Target, a carboxymuconolactone decarboxylase-like domain-containing protein from Bacteria: MTMAPGTAPTPRMNLKQLTPKVSAAMGELHAAAALAASEAGVEPELLELIRIRASQLNGCAFCLDLHTKDARAHGESDQRLHTLSAWRETPFFTDRERAALALTEAVTSVQDGHVPDEVYRAACEVWDEPQVAAIIWAAVVINAYNRTAISTRMIPG
Starting binder, a nanobody: QVQLVESGGGLVQAGGSLRLACIASGRSIDYISFAWFRQAPGKEREFVAAIYYNGVYEYYGESVKGRFTISRDNAKNTVYLQMNRLKPEDTAVYFCAATLDPDFYYSDPEDYSFWGQGTQVTVSS

Modelled complex:
Amino acid sequence: MTMAPGTAPTPRMNLKQLTPKVSAAMGELHAAAALAASEAGVEPELLELIRIRASQLNGCAFCLDLHTKDARAHGESDQRLHTLSAWRETPFFTDRERAALALTEAVTSVQDGHVPDEVYRAACEVWDEPQVAAIIWAAVVINAYNRTAISTRMIPG
Amino acid sequence: QVQLVESGGGLVQAGGSLRLACIASGRSIDYISFAWFRQAPGKEREFVAAIYYNGVYEYYGESVKGRFTISRDNAKNTVYLQMNRLKPEDTAVYFCAATLDPDFYYSDPEDYSFWGQGTQVTVSS
């Protein structure tokens, strides 16, 4: 099979144009979730790892491009970003980050184990309740954006 | 929920500079991304510059690259457009636009939910 170099999928509809009130409400949800994380003391660097990891699992090219660039611009190392998809096999992530990443994966693939008790308890051992809530919300929000971007074939830029 | 007011427009000689300000009210701009668009009489709205909510990514239209700089000051709830080496073709009404959506096409005016009323910039020969 031969693929043309640089060929991207054909974009579909623009949800912001067609359903502007829904899109605005999702933006408000994103802002509220980010504020909750800040107030709970969840680092913005971790929020980017959560966003990237969920986007890897869902295969969202637009979100991967955006959030990987954001993370690098804020000082995230190439080593951590390149190995994030295999984070369990590396010493590059703290116990708190590892618990958050495991929870993010469980929330993303929610049909696989319905966020197992072991994953949830491990998060609660290293994060307090408002922090765990913020991590869950961050995972839920990025998954929503992954789904809209994929459904409408948004192209990385 | 976010109101945008532009200021700093006016008449300037070619080669001169202006700084536009977009003052936001109603909420903190910490999670808001901004753009400047402009519209000359009889022309379609043109993308000028954008800045992401995290303050890291800045994007510029080809006709203004190297001459214009977008910036933000979250403590003042304000976004700026520094316009240097102005040309008569820069004459337009300049609009500030904003979105809460972290995932958006920065150069597409339809991706922005909040708009200011515009400020006139006139560059004379």

Binding here was predicted by a computer model of the complex; neither the structures nor the outcomes were measured in an assay. Binder residues are numbered straight along the chain, not by an antibody scheme.

The site on the target was mostly helical and chemically mixed. Lys16, Arg51 and Lys69 carried positive charge, Glu28, Glu48 and Asp70 negative charge, and Ala31, Ala34, Leu35, Phe62, Leu66 and Met154 offered greasy surface. In the starting model, the binder's first loop (CDR1) placed Tyr31 over the alanines and Leu35, and paired Arg27 with Glu28. The second loop (CDR2) lay near Leu66, Asp70 and His74. The long third loop (CDR3) ran from Gly27 and Glu28 past Lys16 and Tyr145 to Met154 and Ile155. Each candidate below changed one or two binder residues of the reference, the best design so far.

The first candidate combined two CDR3 swaps, leucine 100 to asparagine and tyrosine 105 to valine. It scored below the reference, which stayed unchanged. Leu100 had rested against the target's Gly27 and Glu28, while Tyr105 touched Met154 and its side chain hydrogen-bonded to the backbone of Ile155. Valine cannot make that bond, which may have contributed. The model could not place either new side chain with confidence, and the pair cannot be separated.

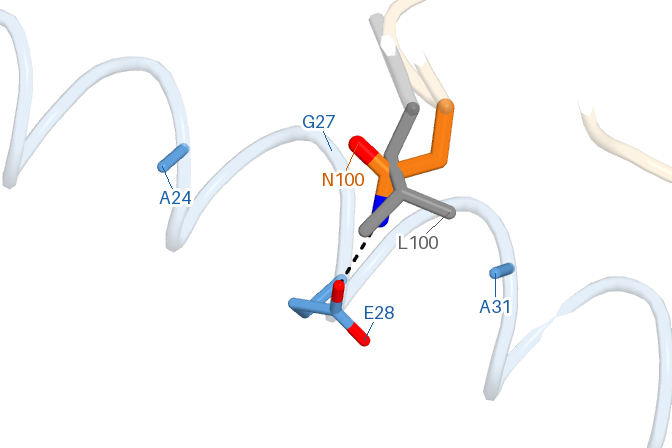
Leucine 100 to asparagine, with the old side chain in gray, the new one in orange and target residues, including Gly27 and Glu28, in blue. These views use one predicted model apiece and draw its polar contacts as dashes; the text goes by what most predictions agree on, which may be fewer bonds.

Another candidate paired tyrosine 31 to glycine, in CDR1, with phenylalanine 104 to tyrosine, in CDR3. The modelled interface deteriorated, so neither swap was kept. Tyr31 had covered the target's Ala31, Ala34 and Leu35, whereas Phe104 had only grazed Lys16 and Phe62. Glycine has no side chain with which to cover a greasy patch, a likely part of the loss, though the new positions were too uncertain to read.

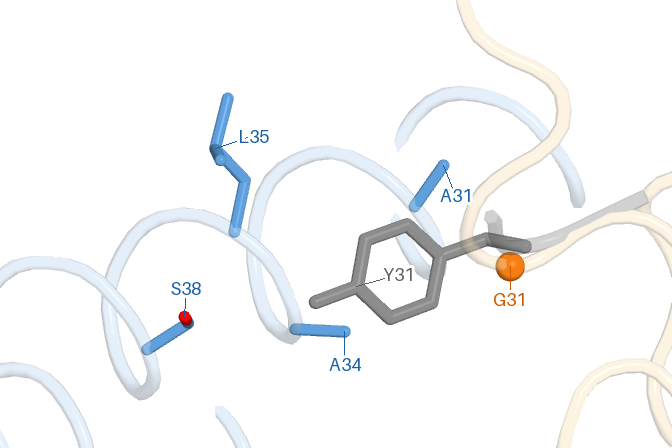
Tyrosine 31 to glycine, beside the target's Ala31, Ala34, Leu35 and Ser38.

Position 100 was then changed alone, leucine to threonine. This was predicted to impair binding, and the reference kept its leucine. With no second swap, the drop belonged to this position. Threonine is smaller and more polar than leucine, so it probably made a poorer partner for the surface at Gly27 and Glu28. The model gave no trustworthy placement for it, so that remains an inference.

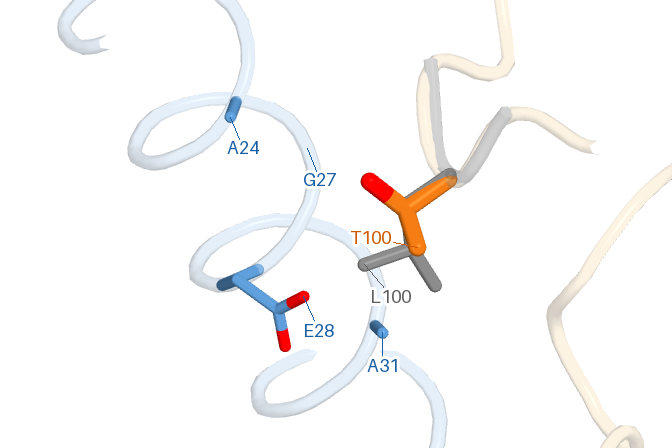
Leucine 100 to threonine, near the target's Ala24, Gly27, Glu28 and Ala31.

The following candidate carried leucine 100 to lysine together with phenylalanine 104 to isoleucine. Predicted affinity fell, and both swaps were dropped. A lysine near the target's Glu28 might have been expected to form a charge pair, but the model showed no dependable contact for it or for Ile104. Losing leucine's greasy side chain may have cost more than the new charge could return, although the swap at 104 clouds the comparison.

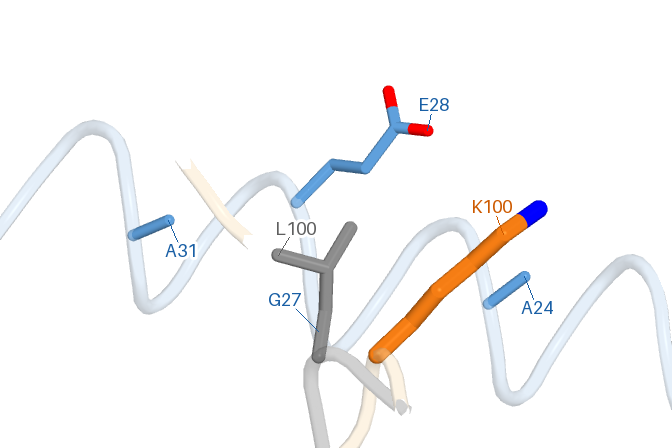
Leucine 100 to lysine, with the target's Ala24, Gly27, Glu28 and Ala31.

Serine 113 to tyrosine, late in CDR3, was tested by itself. It scored about level with the reference, which was retained. Ser113 had made no steady contact with the target; Tyr113 lay against Lys16, Ser23 and Ala24. Meanwhile, the binder's Asp101 lost its contact with the target's Tyr145. The added aromatic surface may simply have been offset by that loss.

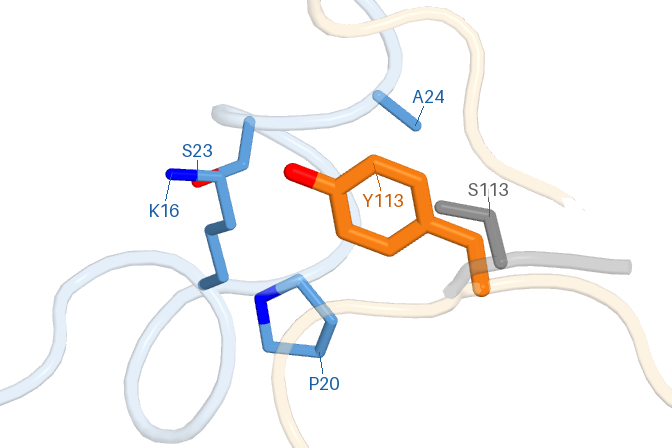
Serine 113 to tyrosine, near the target's Lys16, Pro20, Ser23 and Ala24.

In CDR2, tyrosine 52 to arginine was the only swap in its candidate. The modelled interface improved by a large margin, and Arg52 was carried into the new reference. Tyr52 had rested on the target's Leu66. Arg52 kept that contact and added a salt bridge with Asp70, a natural match of opposite charges and the probable source of the gain. It came despite the loss of Asn54's hydrogen bond to Asp70 and of Asp103's contact with Phe62.

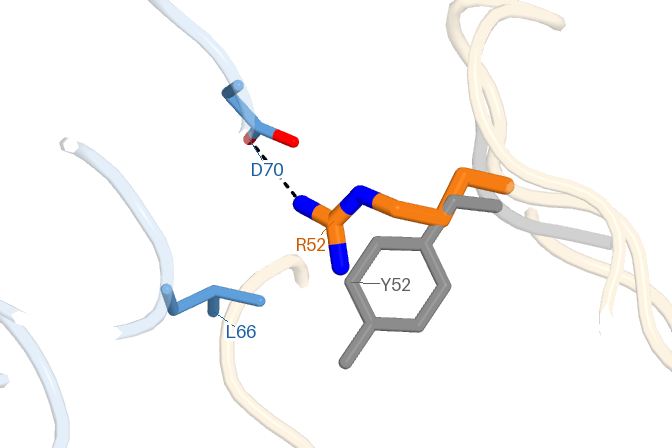
Tyrosine 52 to arginine, with the target's Leu66 and Asp70.

With Arg52 in place, a candidate joined valine 56 to glycine, in CDR2, with serine 113 to aspartate, in CDR3. Predicted affinity rose strongly, and both swaps entered the reference. Val56 had touched the target's Ala73 and His74; Gly56 made only slight contact with Ala73. Asp113 formed a salt bridge with Lys16, where its negative charge fits. Nearby, Tyr53 gained a hydrogen bond to His30 and Asn54 one to Glu48, while Asp101 and Asp103 gave up some contacts with Lys16 and Tyr145. The new charge pair is a plausible contributor, but the two swaps were never tested apart.

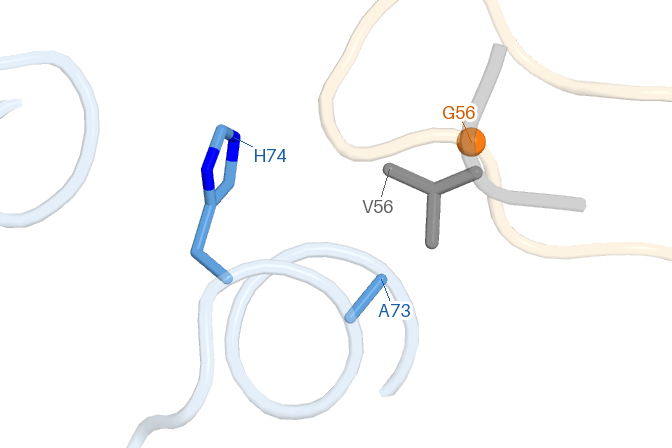
Valine 56 to glycine, beside the target's Ala73 and His74.

Glycine 55 to serine was a lone swap in CDR2. It was expected neither to help nor to hurt, and the glycine stayed. Gly55's backbone had hydrogen-bonded to the target's His74. Ser55 instead bonded to Asp70 and touched both residues, but Arg52 and Asn54 lost their packing against Asp70. The polar serine seems to have traded contacts around the same acid rather than added to them.

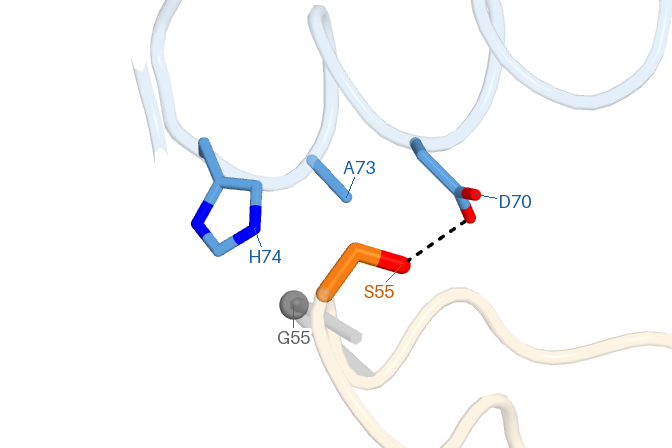
Glycine 55 to serine, with the target's Asp70, Ala73 and His74.

CDR3 was altered twice in a candidate with leucine 100 to tryptophan and tyrosine 105 to arginine. It scored below the reference and was set aside. Trp100 touched the target's Glu28 rather than Gly27. Arg105 still lay against Phe62 and Met154, but the hydrogen bond from Tyr105 to the backbone of Ile155 was gone, a possible cause of the drop. Asn54 also lost its bond to Glu48 while gaining one to Asp70. The share owed to each swap is unknown.

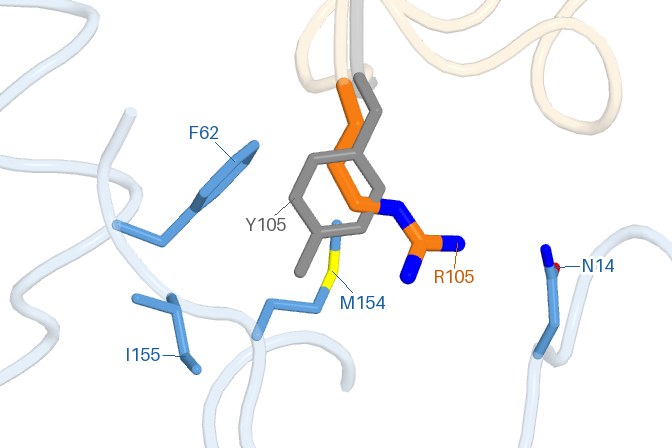
Tyrosine 105 to arginine, near the target's Asn14, Phe62, Met154 and Ile155.

Glycine 56 to aspartate and aspartate 101 to tyrosine were then tried together. The modelled interface deteriorated badly, and the reference did not change. Asp56 gained a hydrogen bond to the target's His74. Tyr101 touched Lys16, Ser23 and Tyr145, but being uncharged, it could not replace Asp101's salt bridge with Lys16. That lost charge pair probably mattered, though Asn54 also let go of Glu48 and Asp70, and the swaps were not isolated.

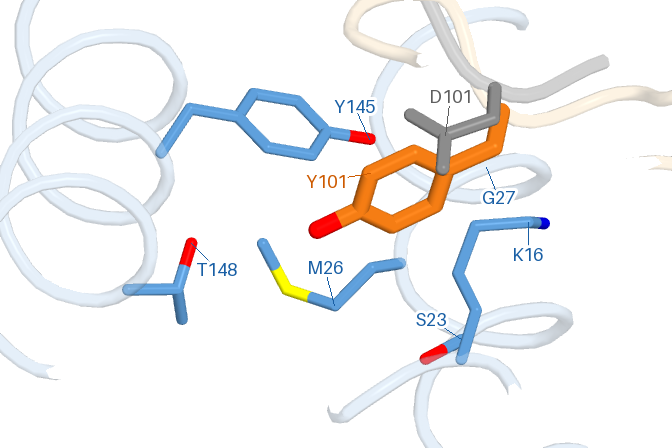
Aspartate 101 to tyrosine, with the target's Lys16, Ser23, Tyr145 and neighboring residues.

Two CDR2 swaps, asparagine 54 to serine and glutamate 58 to threonine, made up another candidate. It was predicted to improve binding, by a clear but not large step, and both joined the reference. Ser54 kept every contact Asn54 had made: hydrogen bonds to the target's Glu48 and His74, and packing against Asp70. Neither Glu58 nor Thr58 touched the target steadily. The one listed gain was a hydrogen bond from Tyr53 to Arg51, so the contacts explain the improvement only thinly.

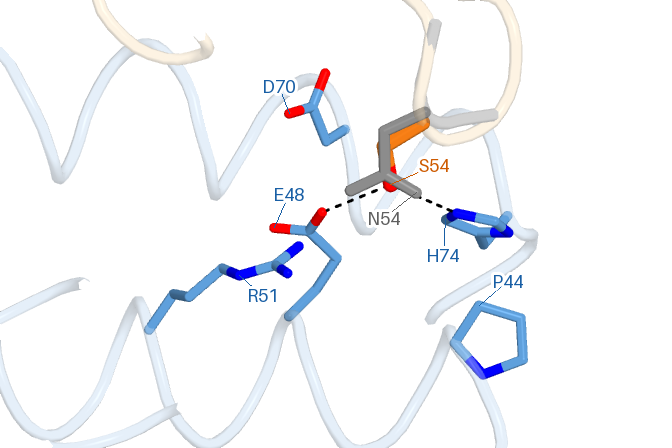
Asparagine 54 to serine, near the target's Glu48, Arg51, Asp70 and His74.

Against this updated reference came glycine 55 to leucine with proline 102 to threonine. The pair was expected to hurt, and it was not adopted. Leu55 touched the target's His74 but no longer offered the backbone hydrogen bond that Gly55 had made there. Thr102 held the same contacts as Pro102, with His30 and Tyr145, and Asp101 even gained a hydrogen bond to Tyr145. The lost backbone bond is a possible reason, not a proven one.

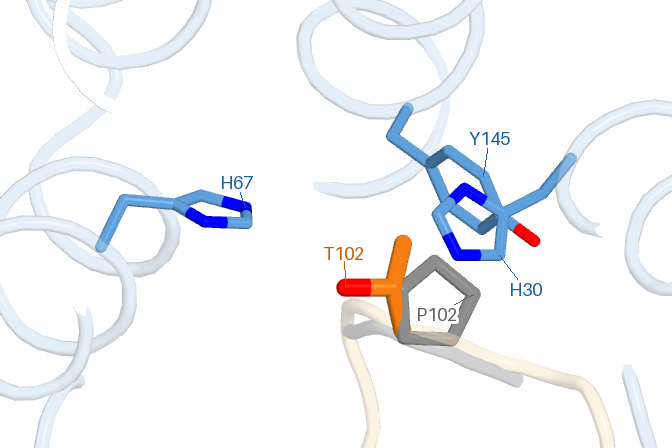
Proline 102 to threonine, with the target's His30, His67 and Tyr145.

Arginine 27 to glutamine, in CDR1, was combined with glutamate 110 to proline, in CDR3. Predicted affinity fell sharply, leaving the reference as it was. Arg27 had formed a salt bridge with the target's Glu28; glutamine, which has no charge, only brushed it. Pro110 still rested on Gln17, as Glu110 had. The broken charge pair is the clearest visible loss, yet a contribution from the proline cannot be excluded.

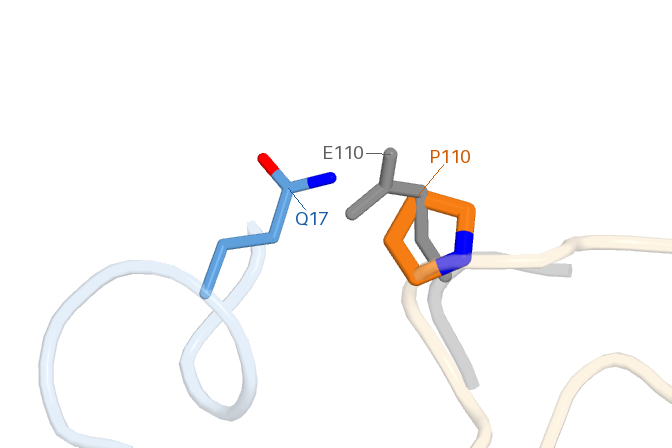
Glutamate 110 to proline, beside the target's Gln17.

Leucine returned at position 55, this time with tyrosine 59 to histidine. This candidate scored far below the reference, and both original residues remained. Again Leu55 touched the target's His74 without the backbone hydrogen bond. Tyr59 had lain against Lys69, but His59 found no steady partner, and Ser54 lost its bonds to Glu48 and His74. Much of the CDR2 contact thus weakened together, which may account for the size of the drop.

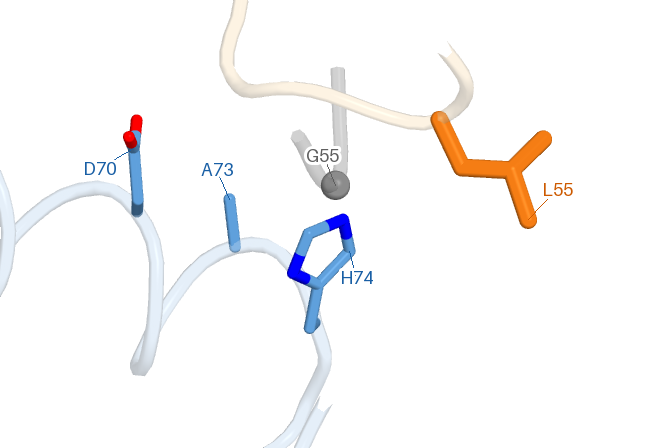
Glycine 55 to leucine, with the target's Asp70, Ala73 and His74.

Serine 54 to asparagine, restoring the earlier residue, was joined by proline 102 to glutamine. The result was about even with the reference, so Ser54 and Pro102 stayed. Gln102 gained hydrogen bonds to the target's His30 and Arg51 and wider contact with His67. Asn54 kept Glu48 but exchanged its bond to His74 for one to Asp70, while Tyr53 lost its bond to His30 and Arg52 its packing against Asp70. The polar gains may have been cancelled by these losses.

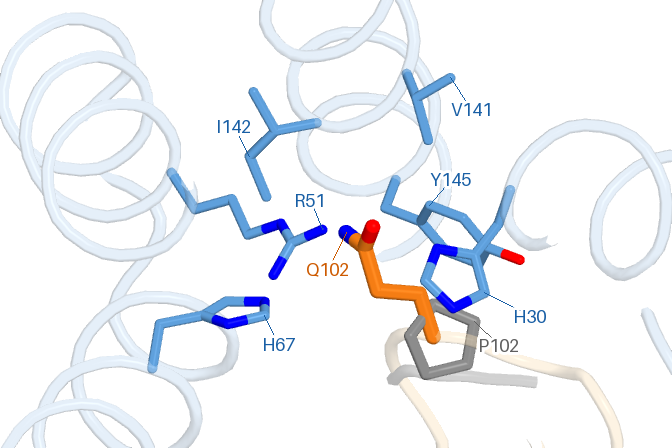
Proline 102 to glutamine, near the target's His30, Arg51, His67 and Tyr145.

Tyrosine 53 to tryptophan and glycine 55 to histidine were also tested as a pair. Binding was predicted to be severely impaired, and neither swap was accepted. Tyr53 had hydrogen-bonded to the target's His30 and Arg51; Trp53 only skimmed His30. His55 touched Asp70 but lost the backbone bond to His74, and Ser54 lost all its listed contacts. Tryptophan lacks tyrosine's hydroxyl, which may be part of the reason, but the swaps cannot be told apart.

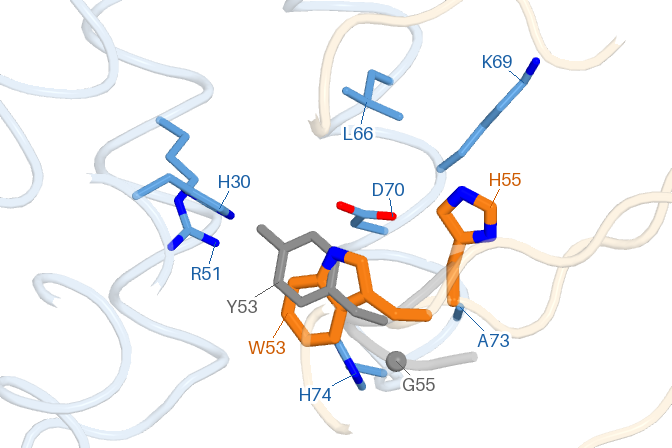
Tyrosine 53 to tryptophan and glycine 55 to histidine, with the target's His30, Arg51, Asp70 and His74.

The overall best was therefore the reference carrying Arg52, Ser54, Gly56, Thr58 and Asp113, predicted to bind far better than the starting nanobody.

Final design: QVQLVESGGGLVQAGGSLRLACIASGRSIDYISFAWFRQAPGKEREFVAAIRYSGGYTYYGESVKGRFTISRDNAKNTVYLQMNRLKPEDTAVYFCAATLDPDFYYSDPEDYDFWGQGTQVTVSS

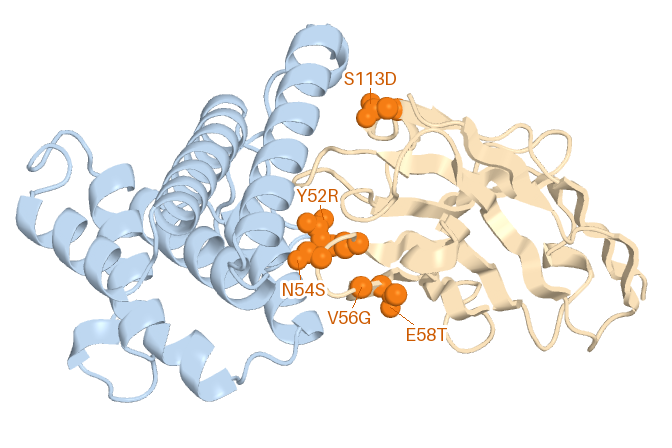
The whole final complex, with the target in pale blue, the binder in pale orange and the side chains that differ from the start as orange spheres.

What the predictions favor against this target is, first, charge placed opposite charge. Arginine at binder position 52 answers the target's Asp70, and this is the best-supported lesson, since that swap stood alone. Acids at 101 and 113 suit Lys16, and arginine at 27 suits Glu28, though the evidence at these positions came from paired swaps. At 113, tyrosine alone was merely neutral.

Greasy and aromatic contacts come next. Leucine is favored at 100: threonine alone was worse, and asparagine, lysine and tryptophan each lost in pairs. Tyrosine at 31, 53, 59 and 105 is worth keeping, with the caution that every swap there had a partner. Position 102 appears more tolerant, since glutamine held level in a pair.

In CDR2, a small polar residue at 54 reaches Glu48 and His74, with serine or asparagine both workable. Glycine at 55 is a sound choice: serine was neutral, while leucine and histidine appeared only in losing pairs. Glycine at 56 came in with a strong gain, but its own share is unknown. The main things to avoid are removing a charge that already has a partner, putting polar residues at 100, and crowding position 55 with bulk.